User: The target is 2,4-dihydroxyhept-2-ene-1,7-dioic acid aldolase from Planktotalea frisia.

Its sequence is: MKAIASFPTHSANRYLAQLCDHFGRKIKAEHGDAKGSIEFSFGRCQLTASDSDLEILAQADDQTRLDQVIGILTSHLERFAFRENPFLDWQKIETNQPT

The starting antibody Fv is: VH: DVQLQQSGAELVRPGASVKLSCKASGYDFTDFFFHWVKQTPVHGLEWIGAINTLRGTIAYSQKFKGKATKTADKSSSTAYMELRSLTSEDSAVYYCTIEPPGELYLAYWGQGTLVTVSS VL: DIVMTQSPKSMSMSVGERVTLSCKASENIIFMESWYQQKPEQSPKLLIYGDDTRHTGVPDRFTGSGSATDFTLTLSSVQAEDLADYYCGQSLTLPFTFGAGTKLELK

Predicted starting complex, target first:
Amino acid sequence: MKAIASFPTHSANRYLAQLCDHFGRKIKAEHGDAKGSIEFSFGRCQLTASDSDLEILAQADDQTRLDQVIGILTSHLERFAFRENPFLDWQKIETNQPT
Amino acid sequence: DVQLQQSGAELVRPGASVKLSCKASGYDFTDFFFHWVKQTPVHGLEWIGAINTLRGTIAYSQKFKGKATKTADKSSSTAYMELRSLTSEDSAVYYCTIEPPGELYLAYWGQGTLVTVSS
Amino acid sequence: DIVMTQSPKSMSMSVGERVTLSCKASENIIFMESWYQQKPEQSPKLLIYGDDTRHTGVPDRFTGSGSATDFTLTLSSVQAEDLADYYCGQSLTLPFTFGAGTKLELK
């Protein structure tokens, strides 16, 4: 299951690095070339920074775990970007999983 | 050198309201999150909520919605919390505490304000 | 809400002894577990954040360790001034939650 959000900002690569460095103290997290990844035990995310936008793709095996990934990323970005009033409009992406 | 100075102790009657204050000094940030924490012997430390002093964004614990109202005055670096419809269950020490930007923990605590609700 | 469970409820120690306090979280806490010290008649003071990082000015006899759901605070050699209540807490998700505390007393 997947969800995607974007956050308009001119500091996208800084936030991407902050997120990856913060979690990378204890879990697998990498960043470089304006891209990053974080591998939680319950899911993962991929981050892409541009000059004007931070895009985050969250993935997990079920809705409950996806909501955990979304919640953690949202809460941390809001604290890191305290000067910008961040708003992450998460959009669920249809998965290949049959219903 | 961050200092949080809270308002003085309150002795109030049931049904009244009280407004607590927390002033930050020695602090060079343009904004930050003020948090409020209640302490009682029975329930220990309970998080009430937070306010972003720059933007006025507010979060509450579900337990304290309707009980607590938070405001801030960024020009004086002061956060306020009003507790309404007081009962004996509201008797506690109330702390303000600051989450520094980008640090994600409750680093600095005020001295606490004792609120006693008695008839 | 994430429940933080501390043990023991209290302990009595002699100066110089090693002490270990336990904290368990009901869910994974990813780097957002903290320890606080509260001396009598004082406010809480942050000791450890990020599971294992000492806050500025905290003596190196205080060590935070653990991960995920199981966390410990270790005092390598207890001093008289370490008499206090000790709380763990999490700041991963709202509402922030705290353990019930462990009281450290001298024999």

What is the site like?

Expert: It spans two helical stretches, around His22 and from Gln68 to Phe80, plus a nearby strand and loops, including Phe82 to Asn85. All structures and binding outcomes here are computed, not measured.

Numbering is sequential along each chain. Binder residues carry VH or VL; the others are the target's.

User: The first trial is VH P101A in CDR-H3. The starting design has no reliable pose, so the proline's contacts are unknown. Predict the consequence for target engagement.

Expert: Probably no change. VH Ala101 rests against Phe82 in the model, without evident benefit. The starting design stays.

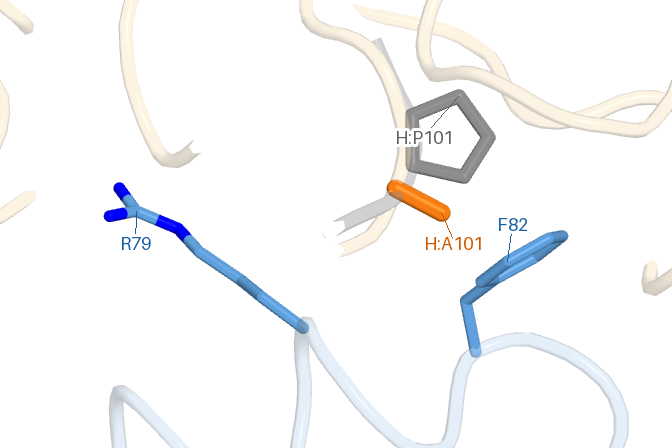
VH P101A near Arg79 and Phe82, with the old side chain gray, the new one orange and target residues blue. Only one of the repeated predictions is pictured each time, with dashes for its possible hydrogen bonds; a bond that most other predictions lack is treated as absent in the text.

User: Which direction does binding move with VH E99G, P101F and G102L, again with no known starting contacts?

Expert: Downward, by prediction. The pose remains uncertain, so contacts cannot explain the drop. None of these is kept.

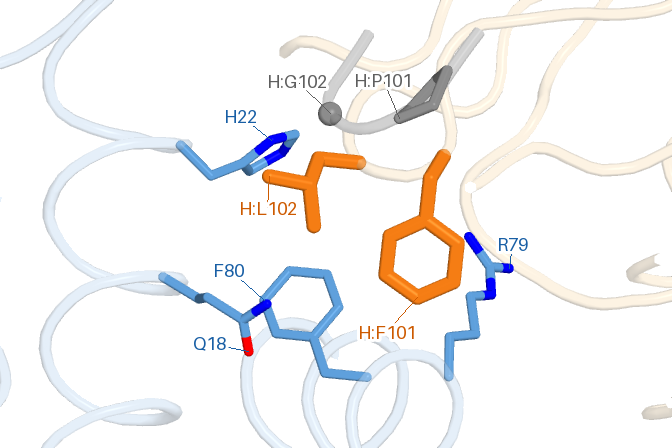
VH P101F and G102L near Gln18, His22, Arg79 and Phe80, with the old binder overlaid on the new pose.

User: VH Leu104 has no established partners either. Answer with up, down, or flat: how does VH L104S affect binding?

Expert: Down, the prediction says. Losing a hydrophobic side chain may matter, but there is no dependable pose to check. The leucine stays.

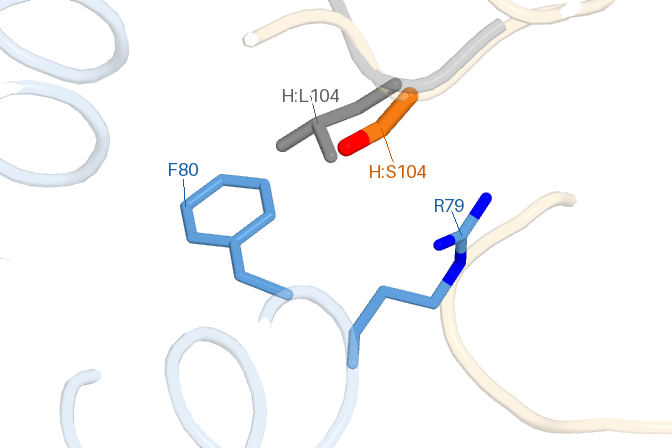
VH L104S near Arg79 and Phe80, with the old binder overlaid on the new pose.

User: If the binder carried VH L54Y, at a CDR-H2 position whose contacts are also unknown, would binding get stronger?

Expert: Yes, it is predicted to strengthen. A credible pose emerges, with VH Tyr54 against Phe82 and Arg83. Its polar-tipped ring plausibly suits this aromatic and charged pair better than leucine does. This becomes the best design so far.

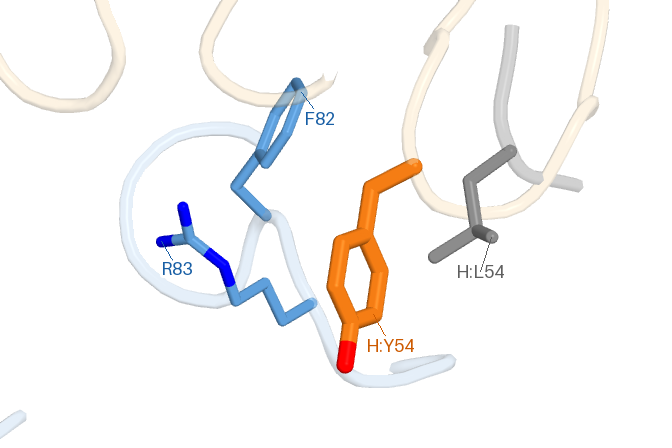
VH L54Y beside Phe82 and Arg83.

User: Next come VH T30W, Y54Q and R55Q. VH Thr30 grazes Phe82 and Arg83, the tyrosine's partners. VH Arg55 lies along Arg83 to Asn85 and hydrogen-bonds to the Glu84 backbone. Predict the consequence for engagement.

Expert: Probably weaker engagement. The pose becomes uncertain again. Lost packing against that loop may be responsible, but no single mutation can be blamed. All are dropped.

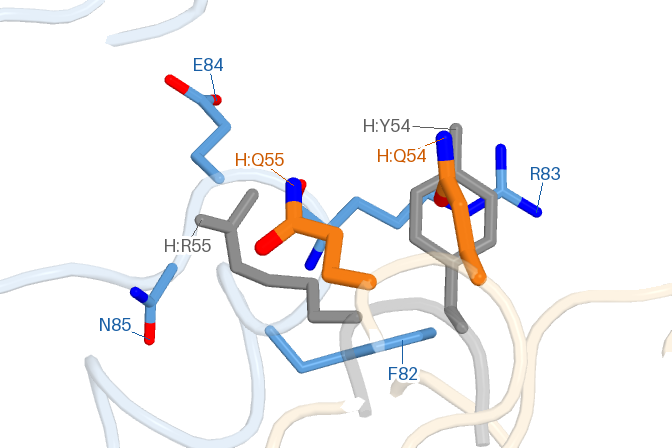
VH R55Q and Y54Q beside Phe82, Arg83, Glu84 and Asn85.

User: In CDR-L3, the backbone of VL Ser91 hydrogen-bonds to Arg79. Which direction does binding move with VL S91T?

Expert: Nowhere; predicted binding stays flat. Threonine keeps the bond, as one might expect of a backbone contact. The serine stays.

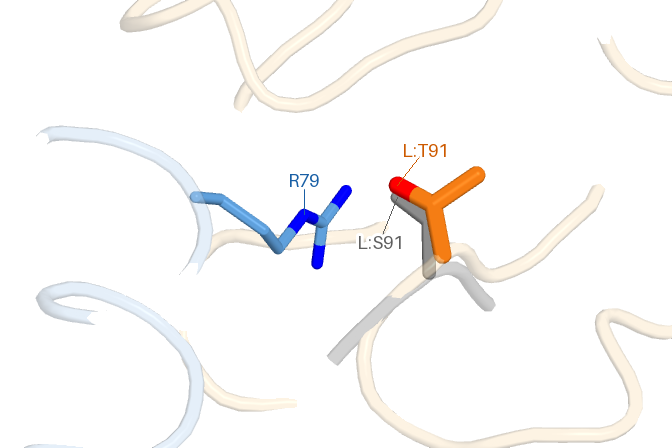
VL S91T beside Arg79.

User: Take VH R55T, VH L104F and VL G50T. VH Arg55 holds the Glu84 loop, and VL Gly50 skims Lys26. VH Leu104 sits among His22, His76, Arg79 and Phe80, its backbone bonded to Arg79. Is binding up, down, or flat?

Expert: Up, in the prediction, and all three are kept. VH Phe104 has the same neighbours without the backbone bond, VH Thr55 only brushes its loop, and VL Thr50 hydrogen-bonds to Arg25. Further hydrogen bonds join VH Thr57 to Asn85, VL Asn28 to Ser41, and the backbones of VH Gly102 and Arg79, while VL Phe31 leaves Ile27. The new ring may fill its aromatic surroundings better, though its share cannot be separated.

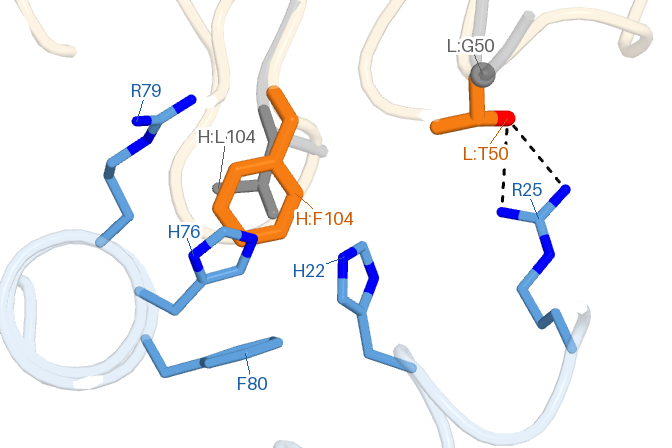
VH L104F and VL G50T with His22, Arg25, His76, Arg79 and Phe80.

User: VL Leu92 rests on Ile72, with a backbone hydrogen bond to Ser75. If the binder carried VL L92I, would binding get stronger?

Expert: Yes, it is expected to, and the mutation is kept. VL Ile92 preserves both contacts, while VH Thr55 settles against Arg83. Isoleucine's branching may fit the helix better, but the local contacts do not explain the gain.

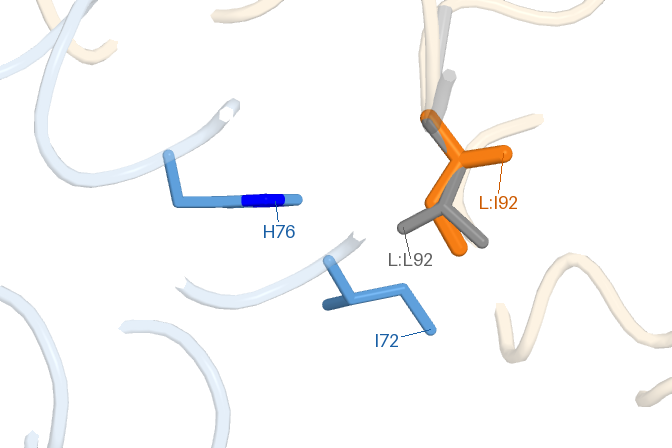
VL L92I beside Ile72 and His76.

User: VH Phe33 in CDR-H1 presses against Arg79 and Phe82, and VH Gly102 bonds to the Arg79 backbone. Predict the consequence of VH F33W with G102W.

Expert: Probably much weaker engagement, so neither is kept. VH Trp33 retains only Phe82. VH Trp102 reaches Gln18 and Phe80 but loses the backbone bond, and VL Asn28 releases Ser41. The added bulk may spoil the fit around Arg79.

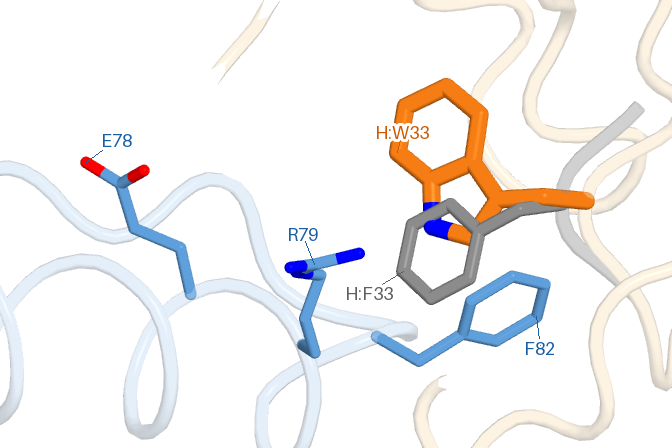
VH F33W with Glu78, Arg79 and Phe82.

User: Which direction does binding move with VH F33W and Y54L, replacing the rings that touch Phe82 along with Arg79 and Arg83, respectively?

Expert: Sharply downward, by prediction. VH Leu54 keeps the tyrosine's partners, but VH Trp33 again misses Arg79, and VH Gly102 loses its backbone bond. Tryptophan may fit poorly, though leucine has already fared worse than tyrosine at VH position 54, so both could contribute. Both are discarded.

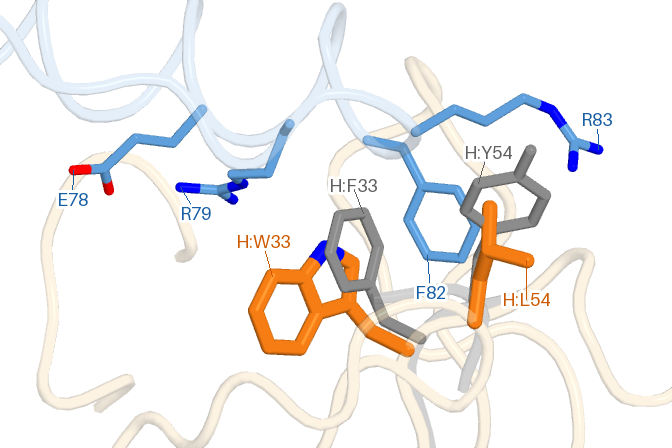
VH F33W and Y54L with Glu78, Arg79, Phe82 and Arg83.

User: VH D31G, F33Y and Y54L change those same rings, plus an aspartate salt-bridged to Arg83. Is binding up, down, or flat?

Expert: Down, by a large predicted margin. VH Tyr33 keeps its packing and adds a hydrogen bond to the Glu78 backbone, and VH Leu54 still meets Phe82 and Arg83. However, VH Gly31 merely grazes Phe82, and VH Thr55 slips off Arg83 and Glu84. The missing salt bridge and the return to leucine are plausible causes. Nothing is carried forward.

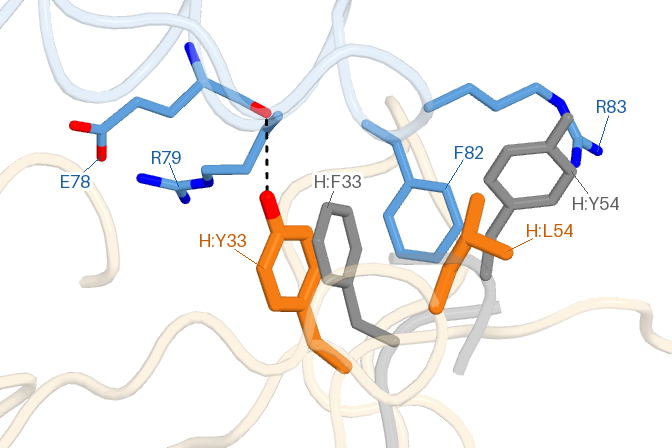
VH F33Y and Y54L with Glu78, Arg79, Phe82 and Arg83.

User: VH Asn52 in CDR-H2 leans on Phe82 and hydrogen-bonds to its backbone. Would VH N52D make binding stronger?

Expert: No, it is predicted to weaken greatly. The pose shifts, with VH Asp52 salt-bridging Arg83 and VH Glu103 pairing with Arg25, while VH Phe33 loses Arg79 and VH Tyr54 loses Phe82. Aspartate lacks asparagine's hydrogen-bond donor, which may be what holds this region in register. The asparagine stays.

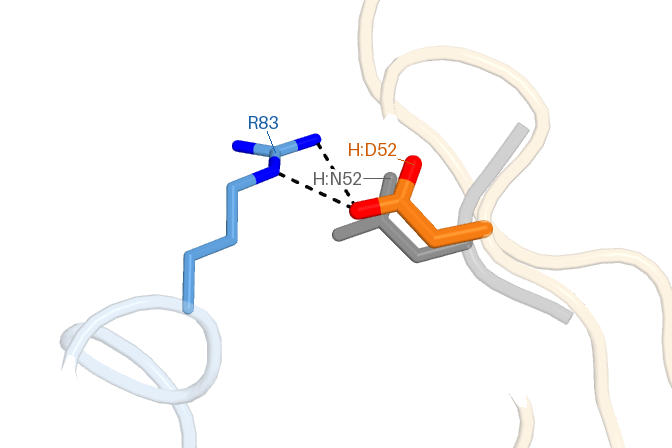
VH N52D near Arg83, with the old binder overlaid on the new pose.

User: VL Leu94 in CDR-L3 has no consistent partner on the target. Predict the consequence of VL L94K.

Expert: Probably stronger engagement. VL Lys94 forms a salt bridge with Glu78, which likely puts an idle position to use. Elsewhere, VL Phe31 gains Arg25, VL Met32 leaves His22, and Lys26 trades its bridge with VL Asp52 for contacts with VL Ile30 and VL Gly66. The lysine is kept.

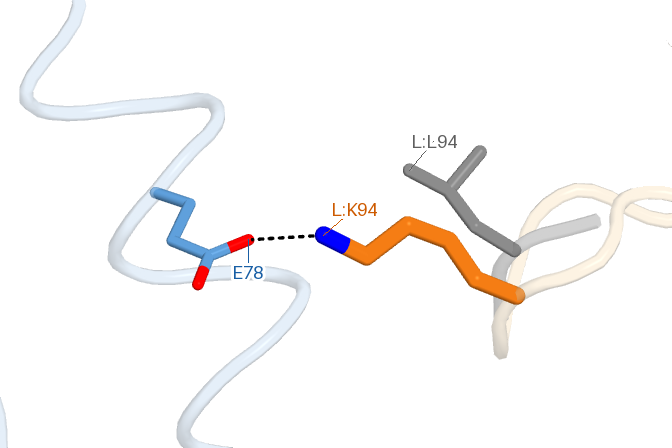
VL L94K beside Glu78.

User: Neither VH Phe34 nor VL Met32 now touches the target steadily. Which direction does binding move with VH F34M and VL M32E?

Expert: Upward, in the model, and both are kept. VL Glu32 hydrogen-bonds to His22 and His76 and rests against the latter, while VH Met34 makes no lasting contact. Lys26 switches back to VL Asp52, and VL Ser91 loses a hydrogen bond to Arg79 but retains its backbone one. Linking the histidines of both helices seems the likeliest benefit, although the trial does not isolate it.

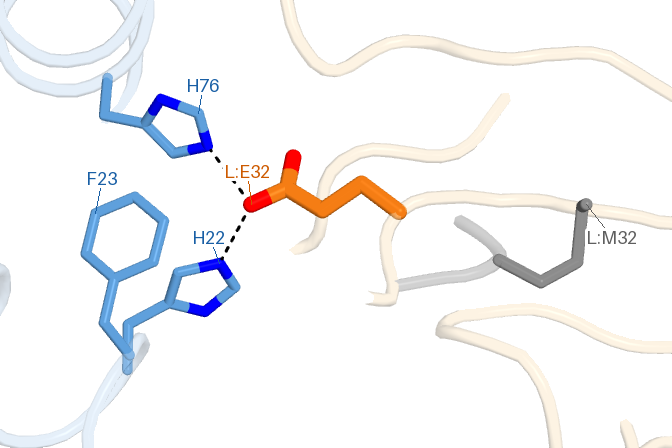
VL M32E with His22, Phe23 and His76.

User: VL Ser91 has that backbone bond, and VL Thr93 lightly brushes Gly71 and Ser75. Up, down, or flat: how do VL S91T and T93V affect binding?

Expert: Up, as computed, and both join the best design so far. VL Thr91 keeps the bond, and VL Val93 packs against Ile72. Since VL S91T alone is neutral in an earlier background, the valine's hydrophobic contact is the more likely cause.

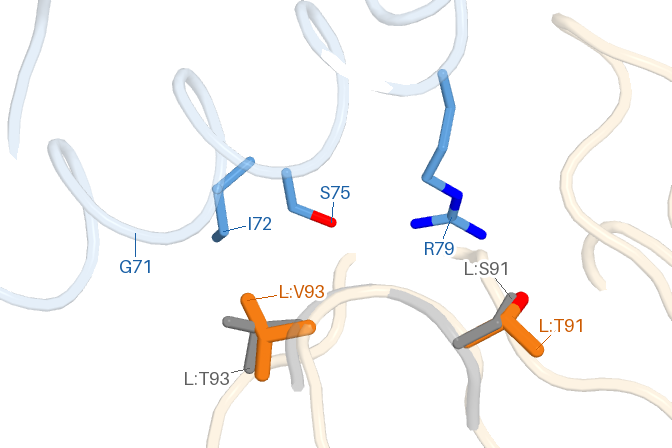
VL T93V and S91T with Gly71, Ile72, Ser75 and Arg79.

User: VH Thr30 skims Phe82 and Arg83, VH Tyr54 lies against both, and VL Thr50 hydrogen-bonds to Arg25. With VH T30W, VH Y54D and VL T50D, would binding get stronger?

Expert: No, predicted binding stays about the same. The VH Trp30 backbone bonds to Arg83, VH Asp54 keeps both partners and salt-bridges Arg83, and VL Asp50 salt-bridges Arg25. The cost of stripping water from those charges may cancel their benefit. The set is not adopted.

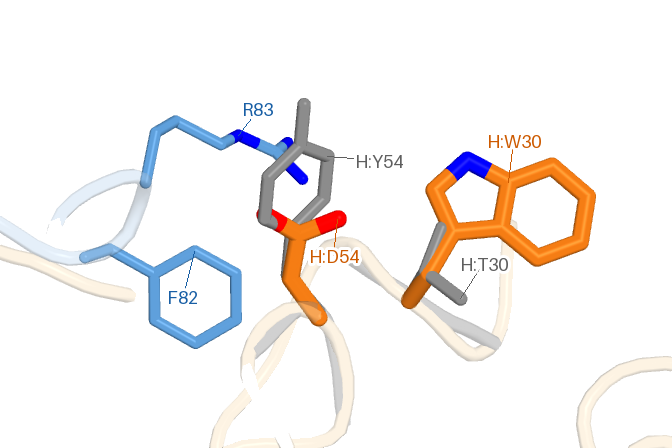
VH Y54D and T30W beside Phe82 and Arg83.

User: VH Asn52 still packs against Phe82 and bonds to its backbone, and the VL Thr91 backbone bonds to Arg79. Predict the consequence of VH N52T with VL T91I.

Expert: Probably weaker engagement. VL Ile91 keeps its bond, but VH Thr52 touches Phe82 without one. VH Gly102 also loses its bond to Arg79, and CDR-L1 packing shifts. Threonine may be too short to replace asparagine, though the isoleucine could contribute. Neither is kept.

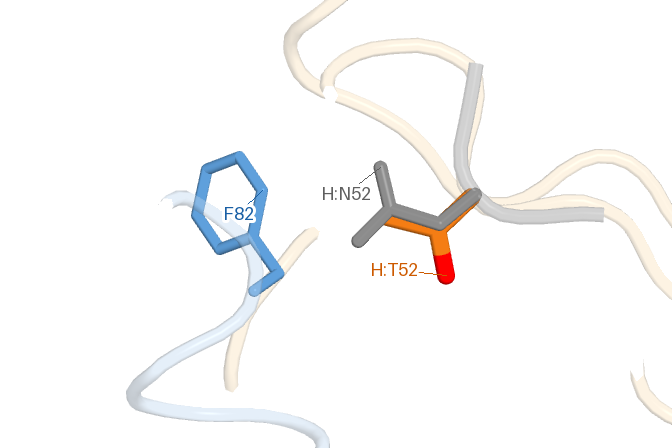
VH N52T beside Phe82.

User: Which design is best overall?

Expert: The one carrying VH F34M, L54Y, R55T and L104F with VL M32E, G50T, S91T, L92I, T93V and L94K. It is predicted to bind far better than the start, with a confidently modelled interface.

Its sequence is: VH: DVQLQQSGAELVRPGASVKLSCKASGYDFTDFFMHWVKQTPVHGLEWIGAINTYTGTIAYSQKFKGKATKTADKSSSTAYMELRSLTSEDSAVYYCTIEPPGEFYLAYWGQGTLVTVSS VL: DIVMTQSPKSMSMSVGERVTLSCKASENIIFEESWYQQKPEQSPKLLIYTDDTRHTGVPDRFTGSGSATDFTLTLSSVQAEDLADYYCGQTIVKPFTFGAGTKLELK

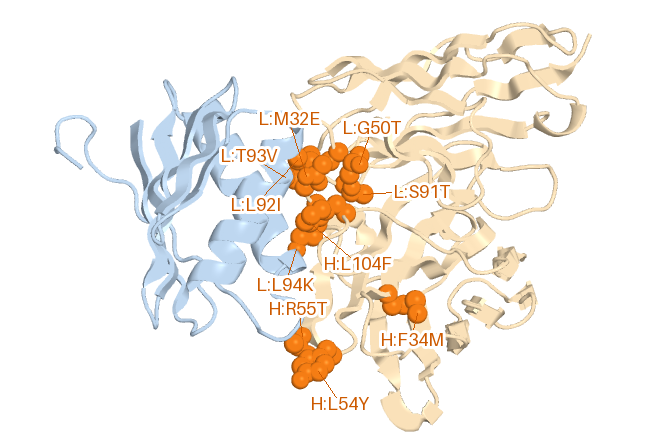
The whole final complex, with the target pale blue, the binder pale orange and side chains that differ from the start as orange spheres.

User: What does this target want from a binder?

Expert: The predictions favor a close fit around Arg79: packing from VH Phe33, VH Phe104 and VL Phe96, a salt bridge from VH Glu99, and backbone bonds from VH Gly102 and VL Thr91. At Phe82 and Arg83, they favor the amide of VH Asn52, the charge of VH Asp31 and tyrosine over leucine at VH position 54, where aspartate is also tolerated in one combination.

On the VL side, they favor branched hydrophobic residues, VL Ile92 and VL Val93, against Ile72, while VL Ile30 and VL Phe31 cover the patch around Phe23. Polar partners complete the interface: VL Glu32 for His22 and His76, VL Lys94 for Glu78, VL Thr50 for Arg25, and VL Asp51 and VL Asp52 for Lys26.

They argue against replacing VH Asn52 or putting serine at VH position 104. With less certainty, because those mutations come in groups, they also disfavor enlarging VH Phe33 or VH Gly102 and removing VH Asp31. A new salt bridge is not expected to help when it displaces the packing and backbone bonds around Arg79 and Phe82.